# Shaping a nanobody against YopX

The target is the YopX protein from Moraxella, or possibly one domain of it.

Target sequence: MNAISVYYDGWQMDCCGEPFKIGDMVQWDCVKSNNDFLVQADYHYEAHDDADLVIAGKVIEIYGINCQYEKRDNGVLYPISYHKTSIPQAKEFMSDEVAESGFLVVLNDVAIK

Starting nanobody, numbered sequentially rather than by an antibody scheme: QVQLVETGGGLVQAGGSLRLSCVASGGTSSIVRMGWFRQAPGKERDFVAGIIRFDGSTYYQDSVKGRFTISRDNAKNTVYLQMNSLKPEDTAVYYCKARAVVDVSSYTLYSVWGRGTLVTVSS

The two are predicted to dock like this:
Amino acid sequence: MNAISVYYDGWQMDCCGEPFKIGDMVQWDCVKSNNDFLVQADYHYEAHDDADLVIAGKVIEIYGINCQYEKRDNGVLYPISYHKTSIPQAKEFMSDEVAESGFLVVLNDVAIK
Amino acid sequence: QVQLVETGGGLVQAGGSLRLSCVASGGTSSIVRMGWFRQAPGKERDFVAGIIRFDGSTYYQDSVKGRFTISRDNAKNTVYLQMNSLKPEDTAVYYCKARAVVDVSSYTLYSVWGRGTLVTVSS
């Protein structure tokens, strides 16, 4: 019943992630999302910093996320919108095509520790 | 178009340190993220560390976490990789990569790689 969403940055997949596909059981160190992040998700995967919690669940949907950017007054490009593409698997080196920013992953059968 | 040049590679004893630099030029305001990859002889290219421009978020391969630090000098359009406690397993050609928009008004992005700098860690 209570599916949750996790944003998984593409560099985390490239650095430290194990590939996963729809139907897999995963166990991830995560932090709660905040309002400042464009891609709305319940949690963010966080392999290397102060993770708040561990989320276990079954992968039921995977989206590749491509952001669109706009230059702000400070001269820096900020993501302002995104497109998501349904994909069967997330793995390293997908950033140039389908998952420029990362992955939005939907889990069910969730246990949070 | 963005161009990247890495410097700072060399020969170092195990336990030593090196600092790599990646200087970006040509449309550098178009860069949204930069990172370091490495390729050891006979191996696939592997992610080492990355930094996202707009929020400063950093990412590290597990094997280098705590030993390597990525940082950015916005004034110099340079990204650094400080490598401490080097091990022979760190021997590789280190590549800088940037992800950039085609131009500041564009929603189309591209990746660019530097030519690499060799790091050799002797035992």
């Amino acid at each position: 019943m209570n599916a949750i969403s996790v944003y998984y940055d593409g560099w985390q997949m490239d650095c430290c992630g194990e590939p996963f596909k729809i139907g897999d059981m995963v166990q991830w160190d995560c932090v709660k999302s905040n309002n400042d992040f464009l891609v709305q998700a319940d949690y963010h995967y966080e392999a290397h910093d102060d993770a708040d919690l561990v989320i276990a669940g079954k992968v039921i949907e995977i989206y590749g996320i491509n952001c669109q950017y706009e230059k702000r007054d400070n001269g820096v490009l900020y993501p302002i919108s995104y497109h998501k593409t349904s994909i069967p698997q997330a793995k390293e080196f997908m950033s140039d095509e389908v998952a420029e920013s990362g992955f939005l992953v939907v889990l069910n059968d969730v246990a949070i520790k | 178009q963005v161009q990247l040049v890495e410097t700072g590679g060399g020969l170092v004893q195990a336990g030593g340190s090196l600092r790599l630099s990646c200087v970006a030029s040509g449309g550098t305001s178009s860069i949204v993220r930069m990172g370091w990859f490495r390729q050891a002889p006979g191996k696939e290219r592997d992610f080492v560390a990355g930094i996202i421009r707009f929020d400063g978020s950093t990412y590290y391969q597990d094997s280098v976490k705590g030993r390597f630090t990525i940082s950015r000098d916005n004034a110099k359009n340079t990204v650094y990789l400080q490598m401490n406690s080097l091990k022979p397993e760190d021997t590789a050609v280190y590549y800088c990569k940037a992800r950039a928009v085609v131009d500041v008004s564009s929603y189309t992005l591209y990746s660019v790689w530097g030519r690499g700098t060799l790091v050799t860690v002797s035992s």

All structures and outcomes here are computed predictions, not measurements.

## The CDR loops and the surface around target Y69

Binder R33 forms a salt bridge with target D9, R99 forms another with target D96, and L109 rests against target Y69 and E100. Does R33Y+R99Y+L109W make the binder stickier? No, it is predicted to be far less sticky, with no reliable docked arrangement. Trading two positive charges for rings may suit this acidic surface poorly. The starting design remains the parent, the best design so far.

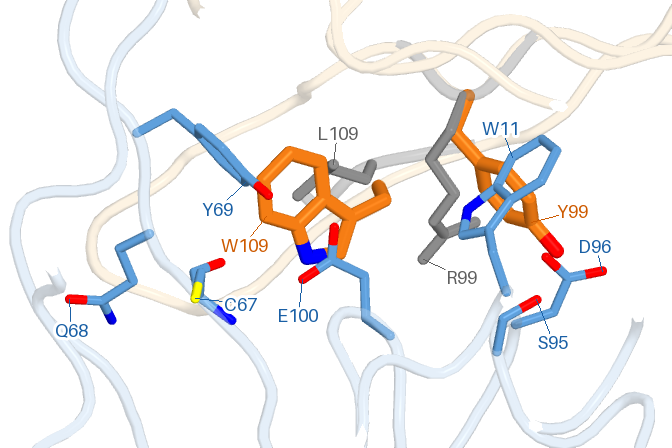
R99Y and L109W, overlaid on the parent's pose near target Y69, D96 and E100, with old side chains gray, new ones orange and target residues blue. Dashes in these pictures mark polar contacts in a single prediction; the description keeps to bonds found in a majority of the models.

Binder F54 lies against target Y78 and P79, R99 pairs with target D96, and V101 touches target Y69 and L77. Would F54Y+R99T+V101P be a stronger or a weaker candidate? Stronger, by prediction, and it becomes the parent. Y54 keeps its neighbors and also reaches target Y69, T99 settles against target E100, and P101 retains target L77. Broader ring contact and a stiffer CDR3 could both help, but this step cannot separate them.

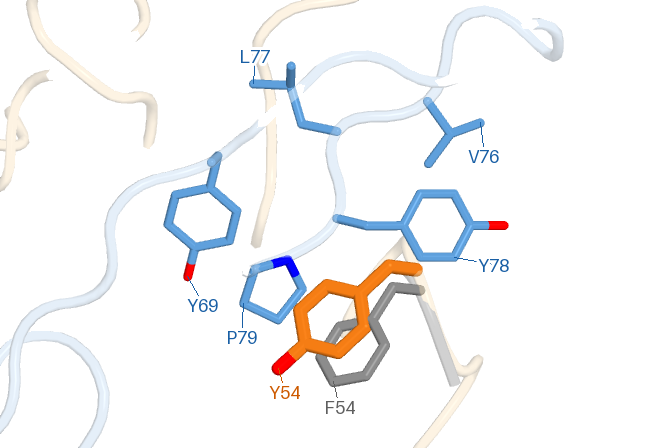
F54Y beside target Y69, Y78 and P79.

Binder R33 engages target D9, W11 and S101, Y54 meets target Y69, Y78 and P79, and T108 grazes target E97. How does R33P+Y54S+T108V fare? Far worse in the model, which cannot place it with confidence. Proline gives up the charge and serine the ring, and either loss might be responsible.

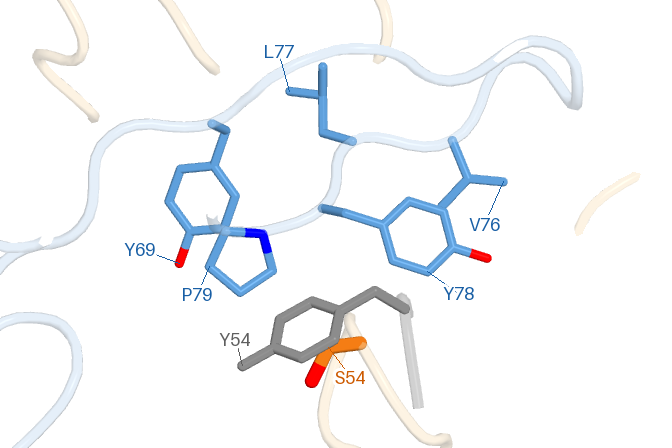
Y54S, overlaid on the parent's pose near target Y69, Y78 and P79.

Binder R33 still pairs with target D9, P101 touches target L77, and S105 makes a backbone hydrogen bond to target Q68. Does R33K+P101V+S105D make the binder stickier? No, it is predicted to be about equally sticky, so the parent stays. K33 finds a salt bridge with target E100, V101 touches target Y69 and L77, and D105 keeps the backbone bond. Each replacement seems able to do a similar job.

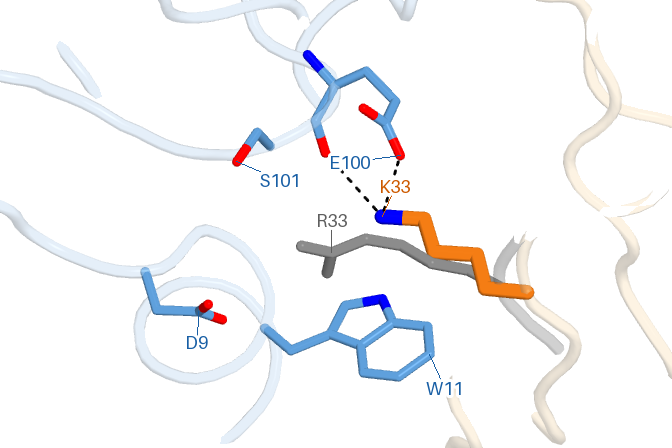
R33K among target D9, W11, E100 and S101.

Binder V104 only brushes target Y69. Would V104L be a stronger or a weaker candidate? Stronger, the model suggests, and it becomes the parent. L104 nestles against target Y69 and L77, and its backbone hydrogen-bonds to target Q68. Leucine's extra reach probably lets it cover a hydrophobic patch that valine falls short of.

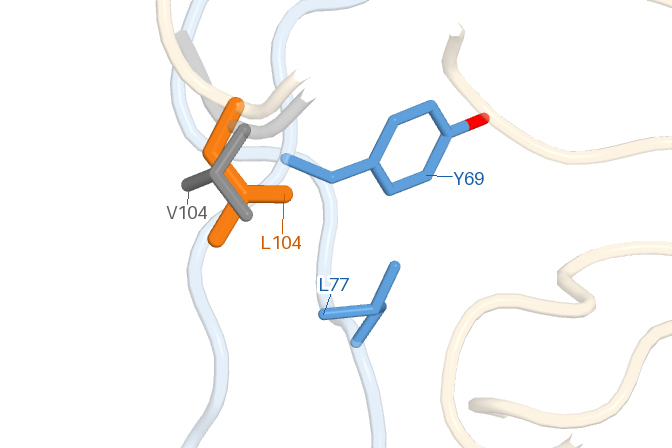
V104L beside target Y69 and L77.

Binder S29 hydrogen-bonds to target K71, Y54 covers target Y78 and P79, and L109 touches target N66 and E100. How does S29G+Y54G+L109Y fare? It is predicted to do far worse. Both glycines make only glancing contact, and binder R53 and P101 lose their hydrophobic partners. Y109 adds target Y69 and a hydrogen bond to the backbone of target C67, but these gains apparently cannot offset the losses.

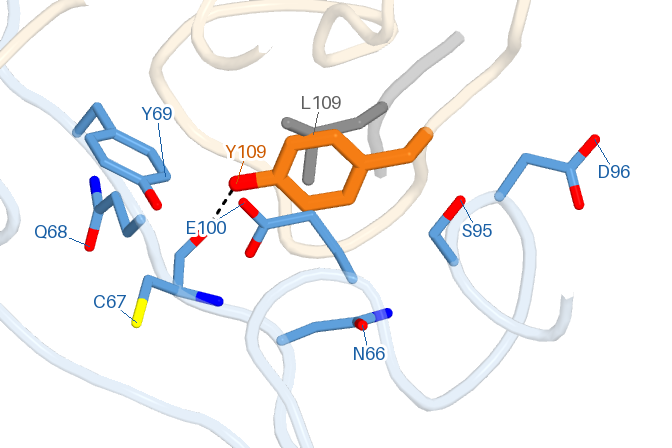
L109Y near target N66, C67, Y69 and E100.

Binder I52 touches target W11, T99 hydrogen-bonds to target E100, and L104 covers target Y69 and L77. Does I52T+T99W+L104E make the binder stickier? No, the prediction is less sticky. T52 hydrogen-bonds to target W11, and W99 reaches target W11 and S95, but E104 hardly meets the target and binder R33 loses its salt bridge. A carboxylate is probably a poor match for the patch leucine covered, though the other changes may contribute.

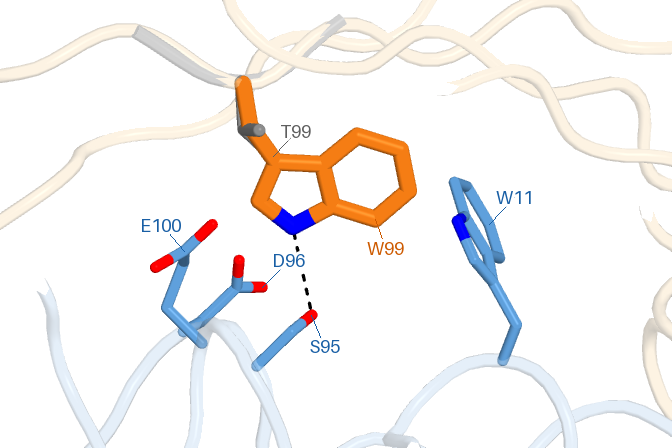
T99W among target W11, S95, D96 and E100.

## CDR3 along the strand at target N66 to Y69

Binder L109 sits against target N66 and E100. Would L109M be a stronger or a weaker candidate? Neither, as it is predicted to be equivalent, and the parent keeps leucine. M109 holds target E100 and trades target N66 for Y69, plausibly an even exchange between similarly sized nonpolar side chains.

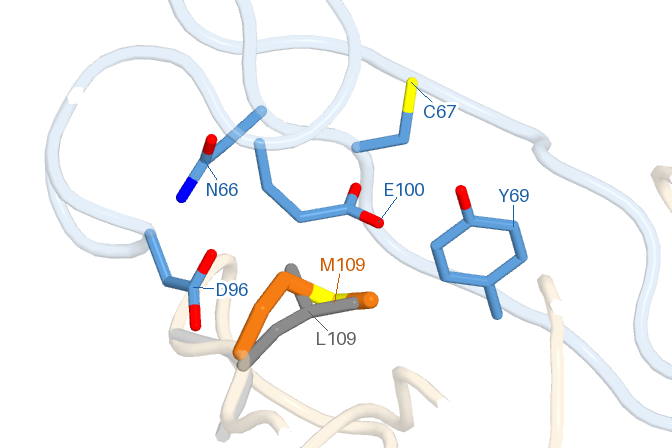
L109M near target N66, Y69 and E100.

Binder Y107 spreads across target N66 to Q68 and S81 to H83, hydrogen-bonding to S81 and, through its own backbone, to N66. How does Y107A fare? Worse, according to the prediction. A107 keeps the backbone bond but loses target Q68, S81 and Y82. In this parent, the ring's broad coverage appears useful.

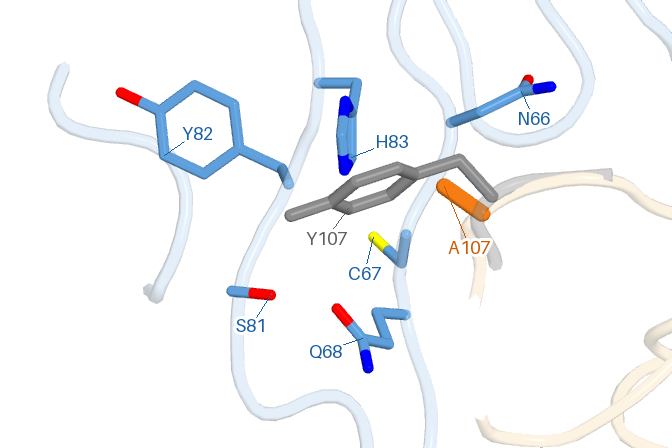
Y107A beside target N66 to Q68 and S81 to H83.

Binder S105 now only skims target Q68. Does S105T make the binder stickier? No, it is modelled as about equally sticky and is not kept. T105 is just as peripheral, so its added methyl group likely has little to touch.

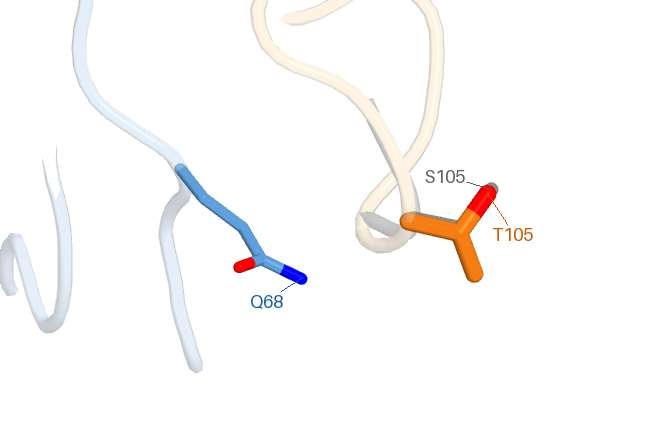
S105T next to target Q68.

Binder G35 grazes target W11, Y107 has its broad contact from target N66 to H83, and L109 touches target N66 and E100. Would G35L+Y107A+L109M be a stronger or a weaker candidate? Stronger in the prediction, and all three changes carry forward. A107 retains target N66 and Q68, while M109 touches target N66, Y69 and E100. The binder's framework residues Q61 and D62 gain contact with target C15 and C16, and binder R33 now pairs with target E100 instead of D9.

This is surprising, since Y107A alone was predicted to hurt and L109M alone to be neutral. L35 has no steady target contact, so the contacts do not fully explain the gain. It may reshape the binder from within, but it is never tried alone.

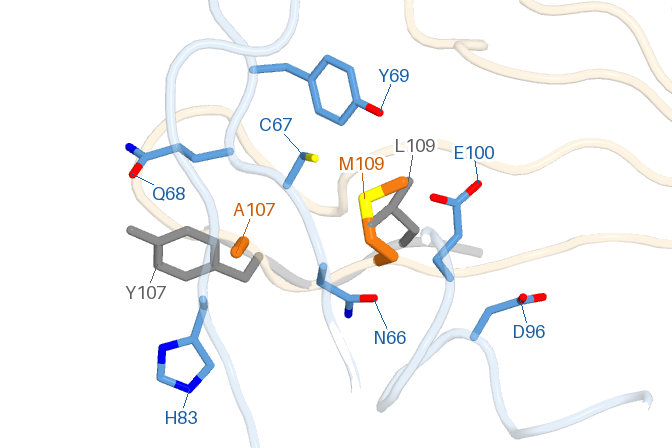
Y107A and L109M near target N66, Q68, Y69 and E100.

## Around target E100 and L77

Binder R33 and T99 both engage target E100, and S105 skims target Q68. How does R33Y+T99S+S105Q fare? The model rates it far worse. Y33 and S99 both hydrogen-bond to target E100, and Q105 bonds through its backbone to target Q68. However, the salt bridge is gone, the binder shifts, and its Q61 lets go of target C15. Neutral hydrogen bonds may be a poor substitute for the charge pair.

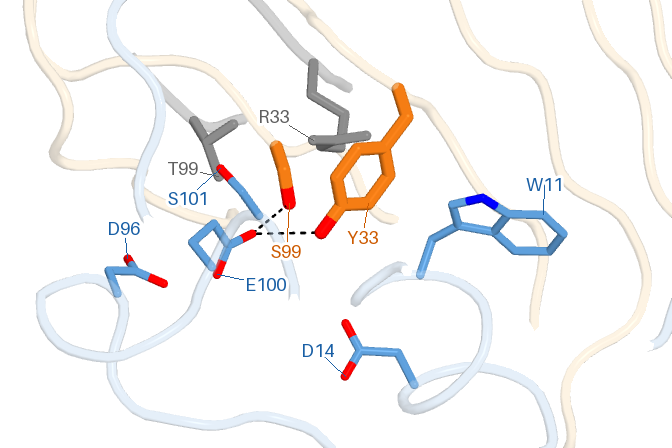
R33Y and T99S near target W11, D96 and E100.

Binder Y59 leans on target W11, while P101 and L104 share target Y69 and L77. Does Y59I+P101Y+L104W make the binder stickier? No, it is predicted to be much less sticky, and no dependable complex emerges. Two large rings may overcrowd the shared patch, although losing the ring at binder position 59 could also matter.

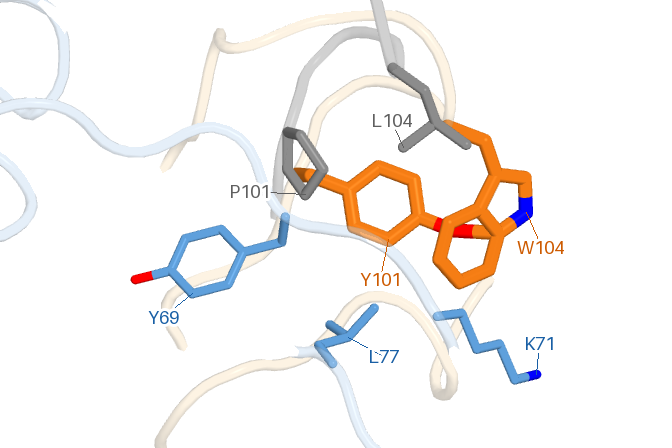
P101Y and L104W, overlaid on the parent's pose near target Y69, K71 and L77.

Binder S29 now lies loosely beside target K71, G75 and L77. Would S29A be a stronger or a weaker candidate? Neither, by prediction, and serine stays. A29 still brushes target G75 and L77. The hydroxyl had already lost its bond to target K71, so removing it probably costs little.

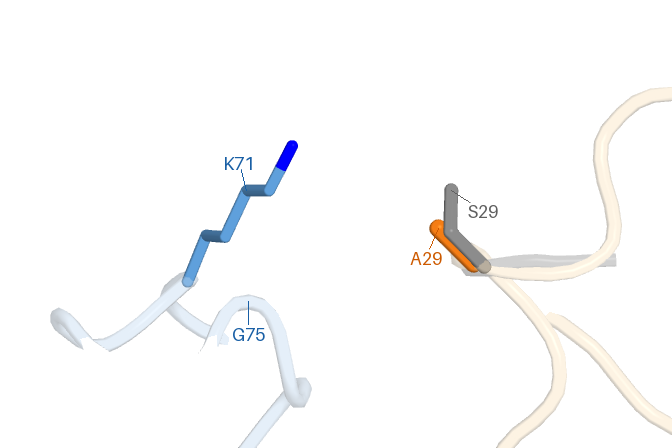
S29A near target K71 and G75.

Binder Y54 covers target Y78 and P79, T99 bonds to target E100, and S111 bonds to target D96. How does Y54T+T99S+S111R fare? It is computed to be far worse. S99 keeps its hydrogen bond, and R111 gains a salt bridge with target D14 and several backbone partners. Yet T54 scarcely reaches the target, and the binder shifts, breaking the contact between its Q61 and target C15. New polar contacts seem unable to compensate for the lost ring and altered seating.

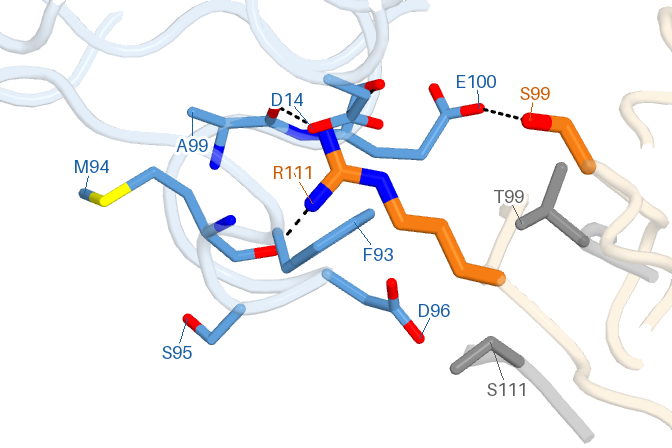
S111R and T99S among target D14, F93, D96 and E100.

Binder Y54 again rests on target Y78 and P79, S106 grazes target Q68, and A107 makes a backbone hydrogen bond to target N66. Does Y54R+S106Y+A107P make the binder stickier? No, it is predicted to be far less sticky, with no trustworthy placement. Proline has no backbone NH to donate and may disrupt the pairing with target N66, while the ring at binder position 54 is lost too.

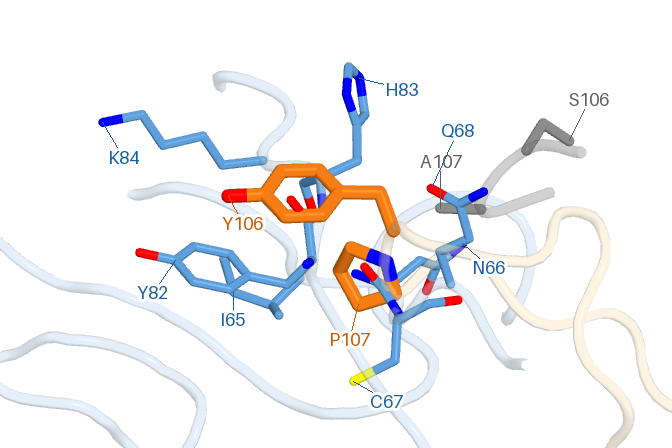
S106Y and A107P, overlaid on the parent's pose near target N66, Q68 and H83.

## What this target wants

The best design carries G35L+F54Y+R99T+V101P+V104L+Y107A+L109M. It has a confidently modelled interface and is predicted to be a far better candidate than the start.

Its sequence is: QVQLVETGGGLVQAGGSLRLSCVASGGTSSIVRMLWFRQAPGKERDFVAGIIRYDGSTYYQDSVKGRFTISRDNAKNTVYLQMNSLKPEDTAVYYCKATAPVDLSSATMYSVWGRGTLVTVSS

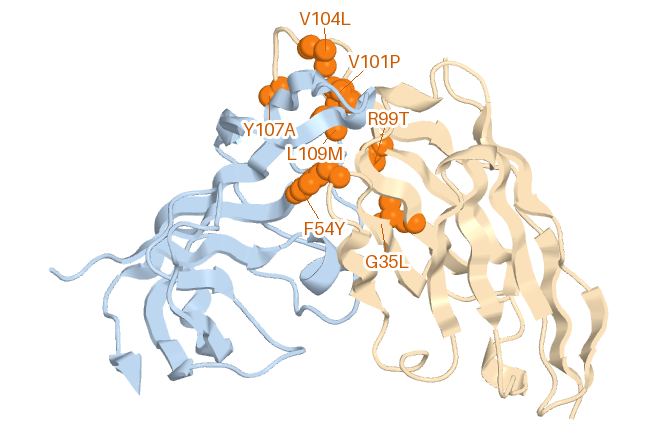
The final complex, with the target pale blue, the binder pale orange and changed side chains as orange spheres.

The predictions favor covering target Y69 and L77 with moderately sized nonpolar side chains: binder V32, proline or valine at 101, and leucine at 104, the only change that helps when tried alone. They also favor an aromatic ring at binder position 54 against target Y78 and P79. Every variant without that ring does far worse, though each carries other changes.

Near target E100, the favored binder residues are arginine or lysine at 33, threonine at 99, and leucine or methionine at 109. Binder positions 104 and 107 hold target Q68 and N66 through backbone hydrogen bonds, while binder F47, Y59, Q61 and D62 cover the patch around target W11 to C16. Alanine at binder position 107 is favored only alongside G35L and L109M, whereas positions 29 and 105 tolerate conservative changes.

Judging mostly from combined changes, the predictions discourage removing the positive charge at binder position 33, putting large rings at 99, 101, 104 or 109, and placing an acid at 104 or proline at 107.